# Antibody variants against a SnoaL-like domain-containing protein

An aspartate on a loop was the most distinctive residue of this site, placing a negative charge directly beside an isoleucine and a proline. The target was a SnoaL-like domain-containing protein from Actinomycetes, and the binder was an antibody Fv. All structures and changes in binding described here were computed predictions, with nothing measured at the bench.

Target sequence: MNAPTDRADLIELLSRYADIADLKEFTELPGLVFTDPLTLDFESVADIPPMTTPLDDYLEIIRASFAPFTATHHAITGHVIGIDGDRATIHAHVRAEHWLSEEFTGGGPNRWLVVGFYDNEAVRTADGWRLDRVKLTATYQENAHLSGAALAAGQAR

Starting design: VH: EVQLQQSGTVLARPGASVKMSCEASGYTSTFDFAHWLKKRPGQGLEWIGTIMLRTGTTSYNQRFKGKAKLTAVTSTSTAYMELSSLTNEDSAVYYCTRVNLLSASGGAFEYWGQGTTLTVSS VL: DIQMTQTTSSLSASLGDRVTISCRASQDVDDRLTWYQQKPDGTVKLLIYYAFVLHSGVPSRFSGSGSGTDYSLTISNLEQEDVANYFCQQSRNGKRTFGGGTKLEIK

A model of the two together, with the target as the first chain:
Amino acid sequence: MNAPTDRADLIELLSRYADIADLKEFTELPGLVFTDPLTLDFESVADIPPMTTPLDDYLEIIRASFAPFTATHHAITGHVIGIDGDRATIHAHVRAEHWLSEEFTGGGPNRWLVVGFYDNEAVRTADGWRLDRVKLTATYQENAHLSGAALAAGQAR
Amino acid sequence: EVQLQQSGTVLARPGASVKMSCEASGYTSTFDFAHWLKKRPGQGLEWIGTIMLRTGTTSYNQRFKGKAKLTAVTSTSTAYMELSSLTNEDSAVYYCTRVNLLSASGGAFEYWGQGTTLTVSS
Amino acid sequence: DIQMTQTTSSLSASLGDRVTISCRASQDVDDRLTWYQQKPDGTVKLLIYYAFVLHSGVPSRFSGSGSGTDYSLTISNLEQEDVANYFCQQSRNGKRTFGGGTKLEIK
């Protein structure tokens, strides 16, 4: 086992996760980042229980949720990684900004901010590390009501 | 137009079990959640628990663990709640609600069933 | 559990009046506050979520306000169809609790 290579790969894994959202890349990157199925824990921001879901279902959620944003940016830093054989934990700080077009905000604030932590889990597969559990904990948000407007706009597409 | 149809009034004896249903029409989504609520006269609503229909994943109010069991059949868009070991404290109107994960409602209950009345008496 | 209190259990007002219904939480609910209308026939409709956002199809005479632990529903220009029970709900962190309701009647 090569711990320095594993640590570097796990850091890059979260960077690729950010790229899925920020580049709206839903064809090639997801299979390099996630297992199928995976467990999602967004209870802190979405008021739903943790759920295990097929990857394609999660991609439908992301695609619909991110479609109305004109831009997003996920800054992920401060990685604290634990490796135990073929499993790993990845704790990181996140600052996620989402901008809606003015047509959805009516001239009000257009930036939804989420500040918090990822506490993710990964498994080593034959093809490298993959996230099998994603947990986001929001410690601070600005304009959280815009997440609802973004979802409504995405459904209208 | 979304409509939720709950099963009819139930009369039961103490110690029995009952299973009630909540079927949605006009509502198609892979991210469908059903919630169950209890309403007794003179009291506010109590949240019992939640089930994600597609996966069967459940979350329960601690006060209803062991009392309520939630299941679902995705092909008919039907959620079920079974109440066991009935007592007169279980006499109530039970509501189901449905929420789509992609909804803009922020944890709010967007669609409500008409309620199922359960009366437990000896 | 976050307890939700509506201290006014019933309210009487005249057509055209403006009324305010209050809801208090035992701790901060971070605007995860929702208002529902339950008509006399038992049907329940969502009015307002995120404390101030009107649900689709709700008349503009309904509005929500407040923050932290203290929230209000305001109904301006009361109409006969507004006869209902109004109750609040918090959903912070996915745990849901409800106020006891305020019945609104028209003289």

Binder residues carry H: for the heavy chain or L: for the light chain, and target residues have no prefix. Numbering is sequential along each chain and follows no antibody scheme.

In the starting model, the aspartate, D47, formed a salt bridge with L:R32 and hydrogen bonds with CDR-L3. The heavy chain covered the nonpolar residues I48, P49, M51 and I61, while H:R54 paired with D57. CDR-L2 rested against H145 on a helix.

## 1. L:R96Y

L:R96Y was predicted to strengthen binding and became the best design so far. Both arginine and tyrosine at this CDR-L3 position hydrogen-bonded to the backbone of D47. The difference lay nearby: L:S91 gained packing and a hydrogen bond with D47, and the backbone of L:N93 bonded to it too. A neutral ring in place of a flexible cation may have helped the loop settle around the aspartate.

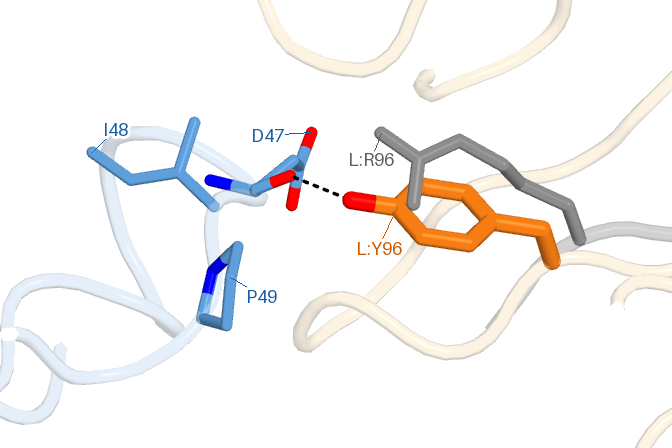
L:R96Y beside D47, I48 and P49, with the old side chain in gray, the new one in orange and target residues in blue. Only one of the repeated predictions is pictured each time, with dashes for its possible hydrogen bonds; the text follows the consensus of the predictions, so the two can differ.

## 2. H:L102Y

H:L102Y gave a poorer predicted binder and was dropped. The CDR-H3 leucine lay against I61, A64 and Q155. Tyrosine kept those contacts and added a hydrogen bond to the backbone of E60, but neighboring H:L101 lost contact with I48. The larger ring may have disturbed nonpolar packing that was worth more than the new bond.

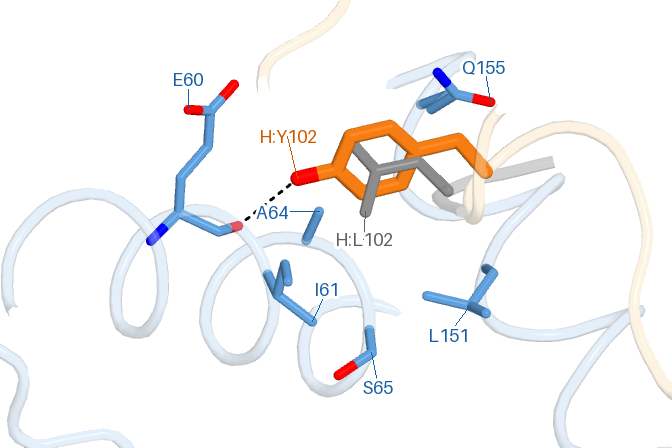
H:L102Y with E60, I61, A64 and Q155.

## 3. H:F31Y

With H:F31Y, predicted binding was essentially unchanged, so phenylalanine stayed. This CDR-H1 ring rested on D57 and I61, and as tyrosine it also reached E60. Meanwhile H:F33 and H:T50 drew away from P49, and H:L102 from Q155. The hydroxyl appeared to be tolerated without any net benefit.

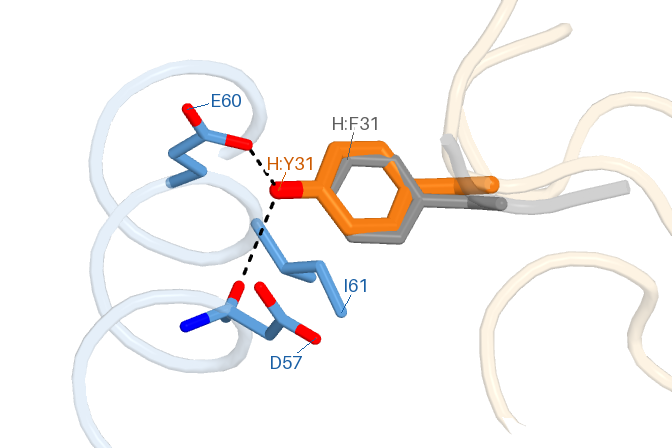
H:F31Y next to D57, E60 and I61.

## 4. L:N93R

L:N93R made no appreciable difference to predicted binding and was not kept. The CDR-L3 asparagine had bonded to D47 through its backbone, whereas arginine only grazed E43 and D47. H:F33 and H:T50 also lost contact with P49. Placing a positive charge near these acids was not enough to form a salt bridge.

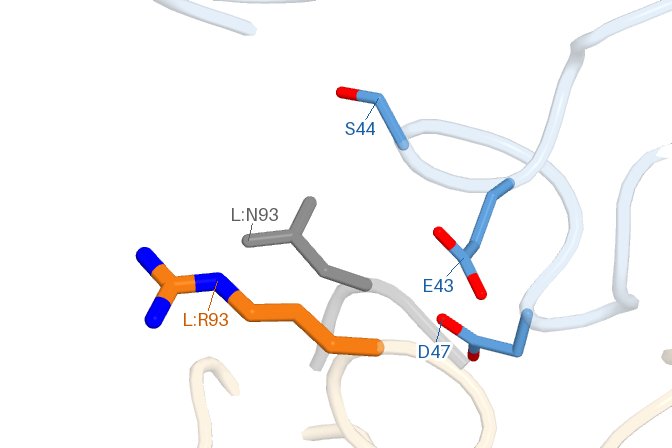
L:N93R near E43, S44 and D47.

## 5. H:R54I + L:G94R + L:Y96H

H:R54I + L:G94R + L:Y96H was predicted to weaken binding greatly and was discarded. Beforehand, H:R54 in CDR-H2 had a salt bridge with D57. In CDR-L3, L:G94 lay at the fringe of E43 and D47, and L:Y96 bonded to the D47 backbone. The variant could not be placed reliably on the target, so its contacts were unknown. Isoleucine could not have kept the salt bridge, but any of the substitutions may have contributed.

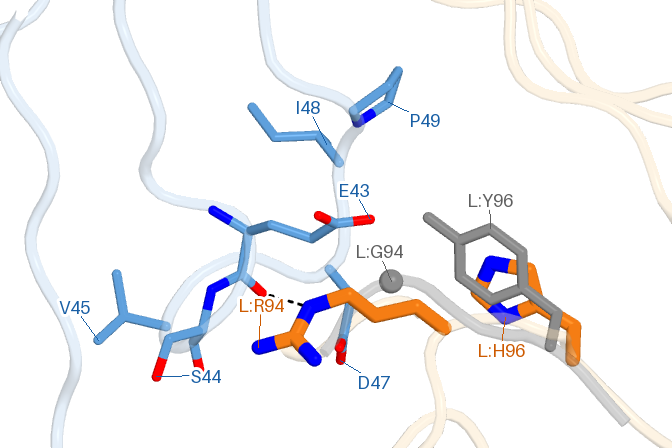
L:G94R + L:Y96H with E43, D47, I48 and P49.

## 6. H:G107Q

H:G107Q produced a far better predicted binder and was carried forward with L:R96Y. Glycine at this CDR-H3 position scarcely reached A46 and D47, while glutamine packed against D47 and I48. Elsewhere H:T57 met M51, H:L102 exchanged Q155 for L151, H:T50 left P49, and L:S91 lost its hydrogen bond to D47. Glutamine probably filled an empty space, with methylene groups suited to the isoleucine and a polar tip compatible with the aspartate.

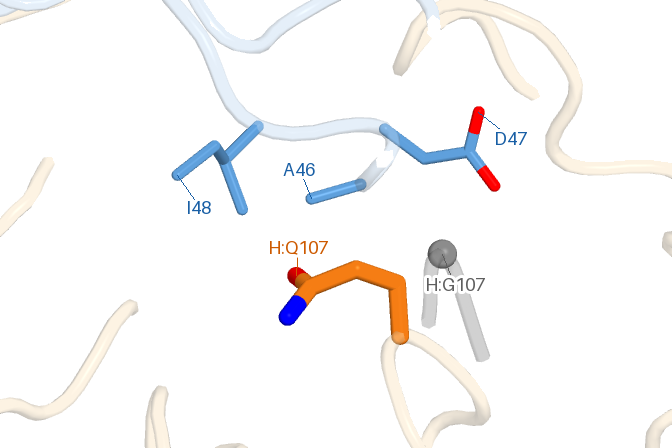
H:G107Q alongside A46, D47 and I48.

## 7. H:A104H + H:Q107M + L:R92Y

The combination H:A104H + H:Q107M + L:R92Y was a much poorer predicted binder and was set aside. In CDR-H3, alanine had fitted against G148, but histidine only brushed G148 and L151. Methionine kept glutamine's contact with D47 and lost I48. Position L:92 in CDR-L3 stayed marginal to D47.

H:F33 also moved from I48 to M51 and H:L102 left L151, although L:Y96 gained a hydrogen bond to the D47 backbone. Reduced cover of I48 and a poor fit at G148 were plausible causes, but no substitution was tested separately.

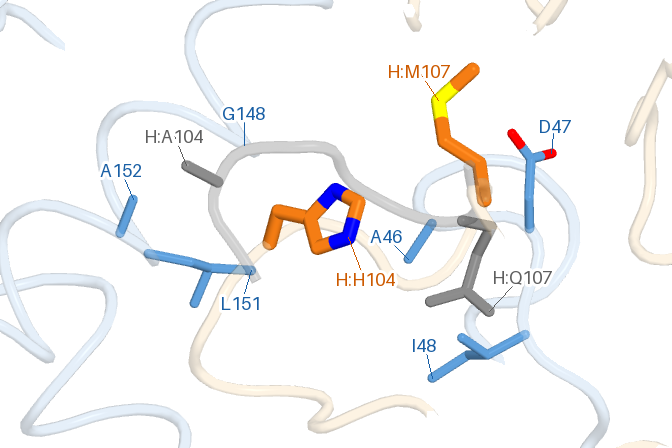
H:Q107M + H:A104H with D47, I48, G148 and L151.

## 8. H:T55N

H:T55N left predicted binding about where it was, and the best design so far stood. The CDR-H2 threonine made only glancing contact with T52, and asparagine did likewise with M51 and T52. Exchanging small polar residues at the rim seemed to matter little.

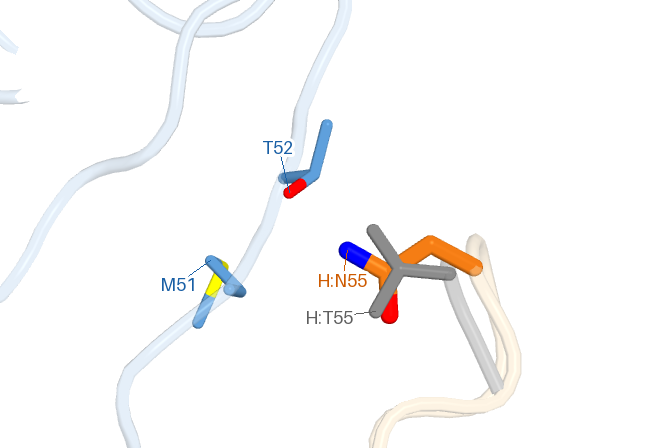
H:T55N near M51 and T52.

## 9. L:N93S

L:N93S was predicted to weaken binding sharply and was not adopted. Serine preserved the backbone hydrogen bond from CDR-L3 to D47 and added packing against E43. The contacts did not explain the loss.

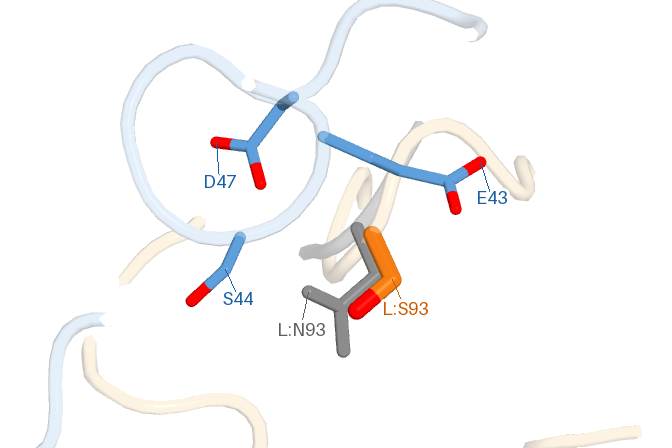
L:N93S with E43, S44 and D47.

## 10. H:F33M + H:T57I + L:R92Y

H:F33M + H:T57I + L:R92Y yielded a far poorer predicted binder and was rejected. H:F33 in CDR-H1 had covered I48 and P49, H:T57 in CDR-H2 had rested on M51, and L:R92 had hardly reached D47. No dependable arrangement of the new complex emerged. Losing an aromatic face against proline could have been costly, but that effect could not be separated from the other substitutions.

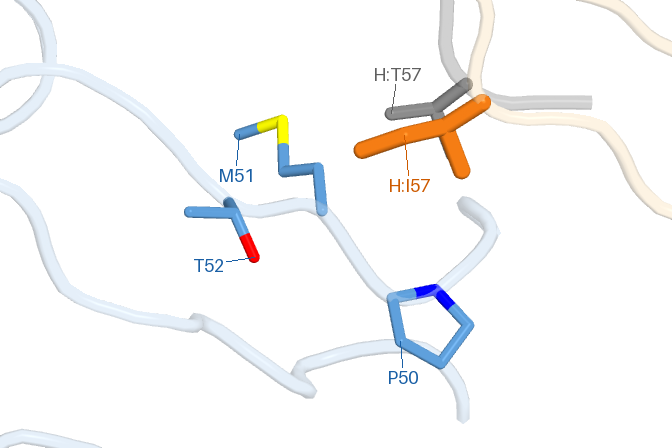
H:T57I beside P50, M51 and T52.

## 11. L:N93K

L:N93K was expected to weaken binding substantially, so asparagine remained. Lysine retained the backbone hydrogen bond to D47, again leaving no explanation in the contacts. Asparagine may have supported the shape of CDR-L3, but any such role would have depended on context, since arginine was tolerated here before H:G107Q was introduced.

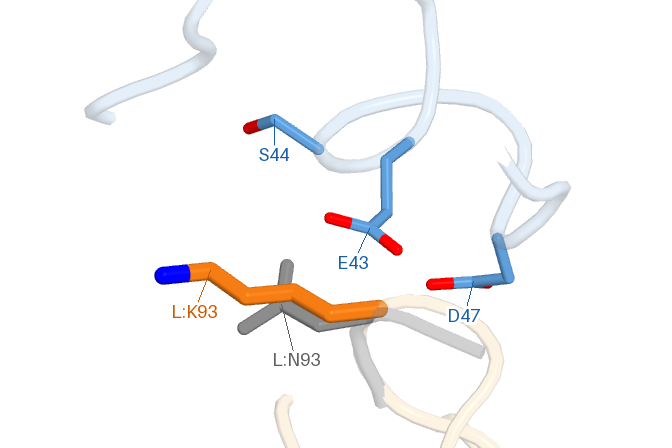
L:N93K next to E43, S44 and D47.

## 12. H:L101N

H:L101N made a much poorer predicted binder and was dropped. The CDR-H3 leucine had packed against I61, whereas asparagine lay against L151 and the antibody shifted on the target. H:L102 gained I48 and lost A64, and H:A104 reached W112 and formed a backbone hydrogen bond with S147. H:F31 lost E60, and H:F33 lost P49. A polar amide probably could not replace leucine as an anchor on this hydrophobic patch.

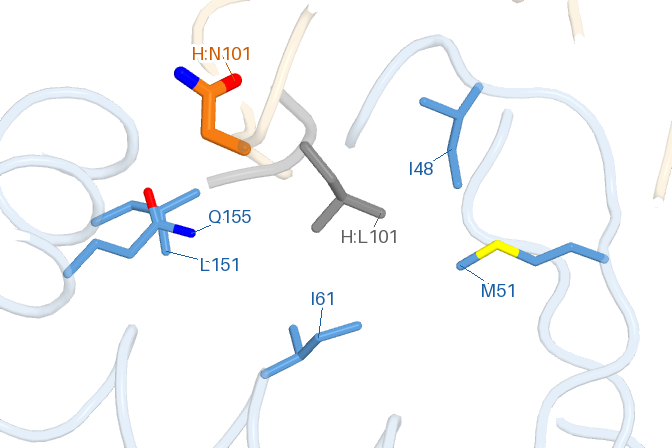
H:L101N with I48, M51, I61 and L151.

## 13. H:T55N + H:N100D + L:Y50H

Together, H:T55N + H:N100D + L:Y50H were predicted to strengthen binding, and all three entered the best design so far. In CDR-L2, histidine kept tyrosine's packing against A144 and H145 and added a hydrogen bond to the H145 backbone. H:N55 remained peripheral, and position H:100 in CDR-H3 had no consistent target contact before or after.

The shorter ring may have placed a nitrogen well for that bond. H:T55N alone had been neutral in step 8, but an indirect effect of H:N100D remained possible, so the gain belonged to the set.

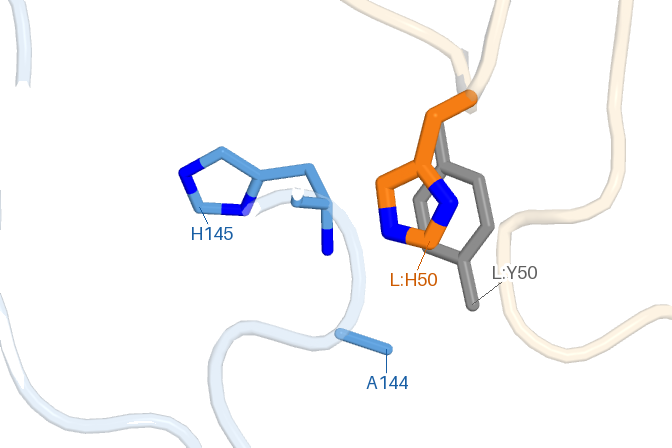
L:Y50H against A144 and H145.

## 14. H:T57V

H:T57V was predicted to weaken binding markedly and was discarded. Threonine and valine both lay against P49 and M51, so the contacts offered no reason. Because the two are nearly the same shape, the hydroxyl may have mattered for the solvation or conformation of CDR-H2.

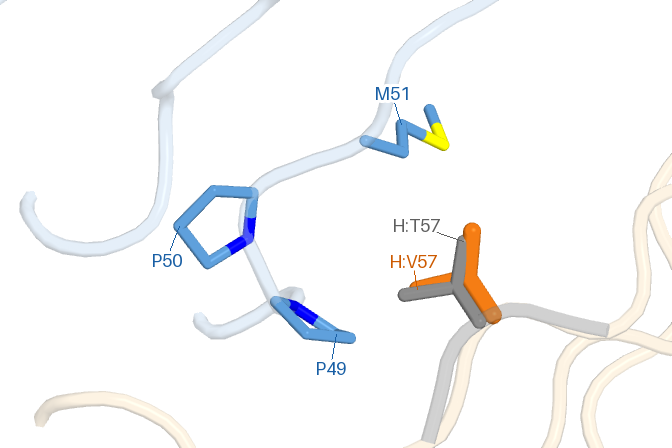
H:T57V alongside P49, P50 and M51.

## 15. H:L101F

The H:L101F variant was a poorer predicted binder, and leucine was retained. Phenylalanine kept leucine's contacts with I48 and I61 and extended to A46. The penalty was smaller than for asparagine in step 12, suggesting that the position needed a nonpolar group and that leucine's shape fitted better than a broad, rigid ring.

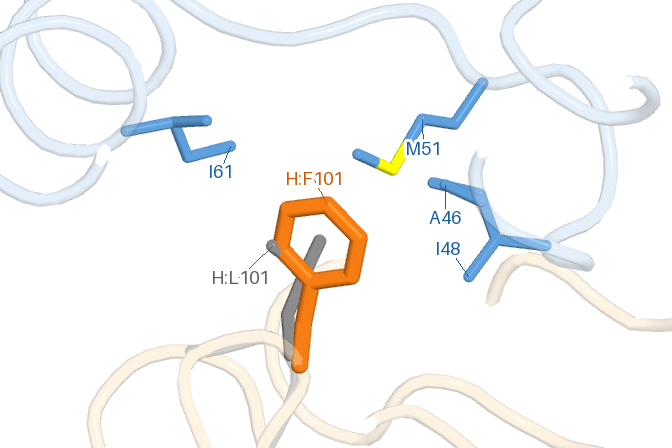
H:L101F among A46, I48, M51 and I61.

## 16. L:S91D

L:S91D resulted in a far poorer predicted binder and was not kept. The CDR-L3 serine had been just within reach of D47, and the variant had no trustworthy placement from which to read contacts. Repulsion between the new carboxylate and D47 was a reasonable inference.

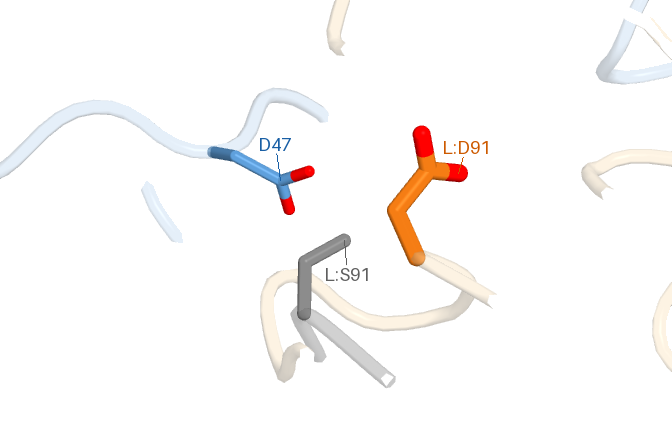
L:S91D near D47.

## 17. H:T30S + H:L101R + L:S91R

H:T30S + H:L101R + L:S91R was predicted to weaken binding severely and was rejected. H:T30 in CDR-H1 had only skirted E60, as L:S91 had D47, while H:L101 had packed against I48 and I61. The modelled complex was too uncertain to interpret. A charge on the hydrophobic patch was a likely liability, consistent with step 12, though the individual effects were unresolved.

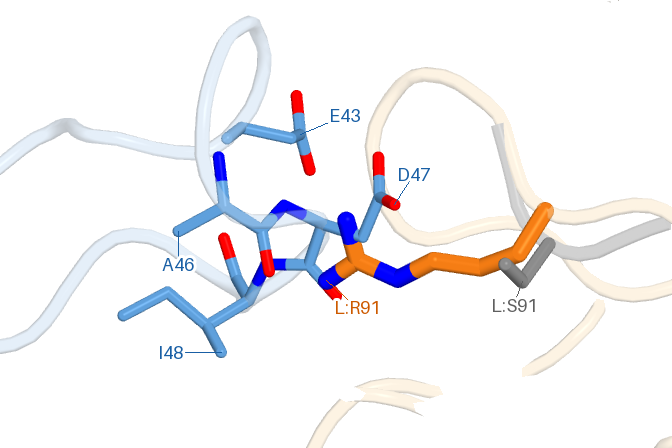
L:S91R, with the variant laid onto the earlier design's pose, beside E43, A46, D47 and I48.

## The final design

The best design overall came from step 13 and was a far better predicted binder than the start, with a confidently modelled interface. It carried H:T55N + H:N100D + H:G107Q + L:Y50H + L:R96Y.

Final design: VH: EVQLQQSGTVLARPGASVKMSCEASGYTSTFDFAHWLKKRPGQGLEWIGTIMLRNGTTSYNQRFKGKAKLTAVTSTSTAYMELSSLTNEDSAVYYCTRVDLLSASGQAFEYWGQGTTLTVSS VL: DIQMTQTTSSLSASLGDRVTISCRASQDVDDRLTWYQQKPDGTVKLLIYHAFVLHSGVPSRFSGSGSGTDYSLTISNLEQEDVANYFCQQSRNGKYTFGGGTKLEIK

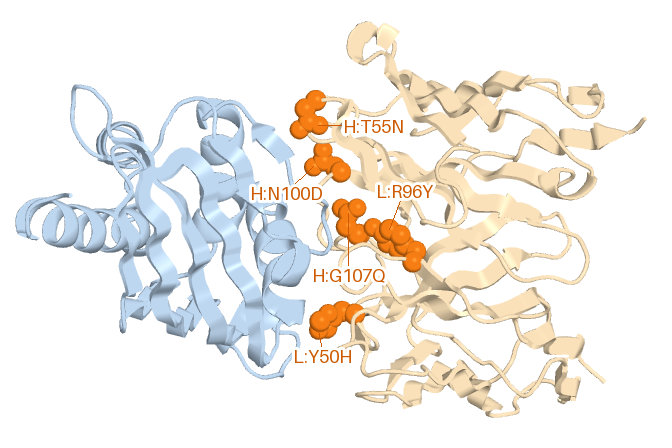
The whole final complex, with the target in pale blue, the binder in pale orange and side chains that differ from the start as orange spheres.

## What the predictions favored

Around D47, the predictions favored a close polar enclosure, made up of a salt bridge from L:R32, a backbone hydrogen bond from L:N93 and a glutamine at H:107 that also reached I48. That glutamine and tyrosine at L:96 each improved predicted binding as single substitutions.

The patch formed by I48, P49, M51 and I61 was served by aromatic rings at H:31 and H:33, methionine at H:52, threonine at H:57 and leucines at H:101 and H:102. Farther out, the preferred design kept H:R54 paired with D57, a small alanine at H:104 against G148 and a hydrogen-bonding histidine at L:50 by H145, although these three positions were varied only in combinations.

The predictions argued against polar residues at H:101, aromatic replacements for either leucine, valine at H:57, an acid at L:91, and serine or lysine at L:93. They favored side chains matched in size and polarity to the local surface, and an added contact alone was no assurance of stronger predicted binding.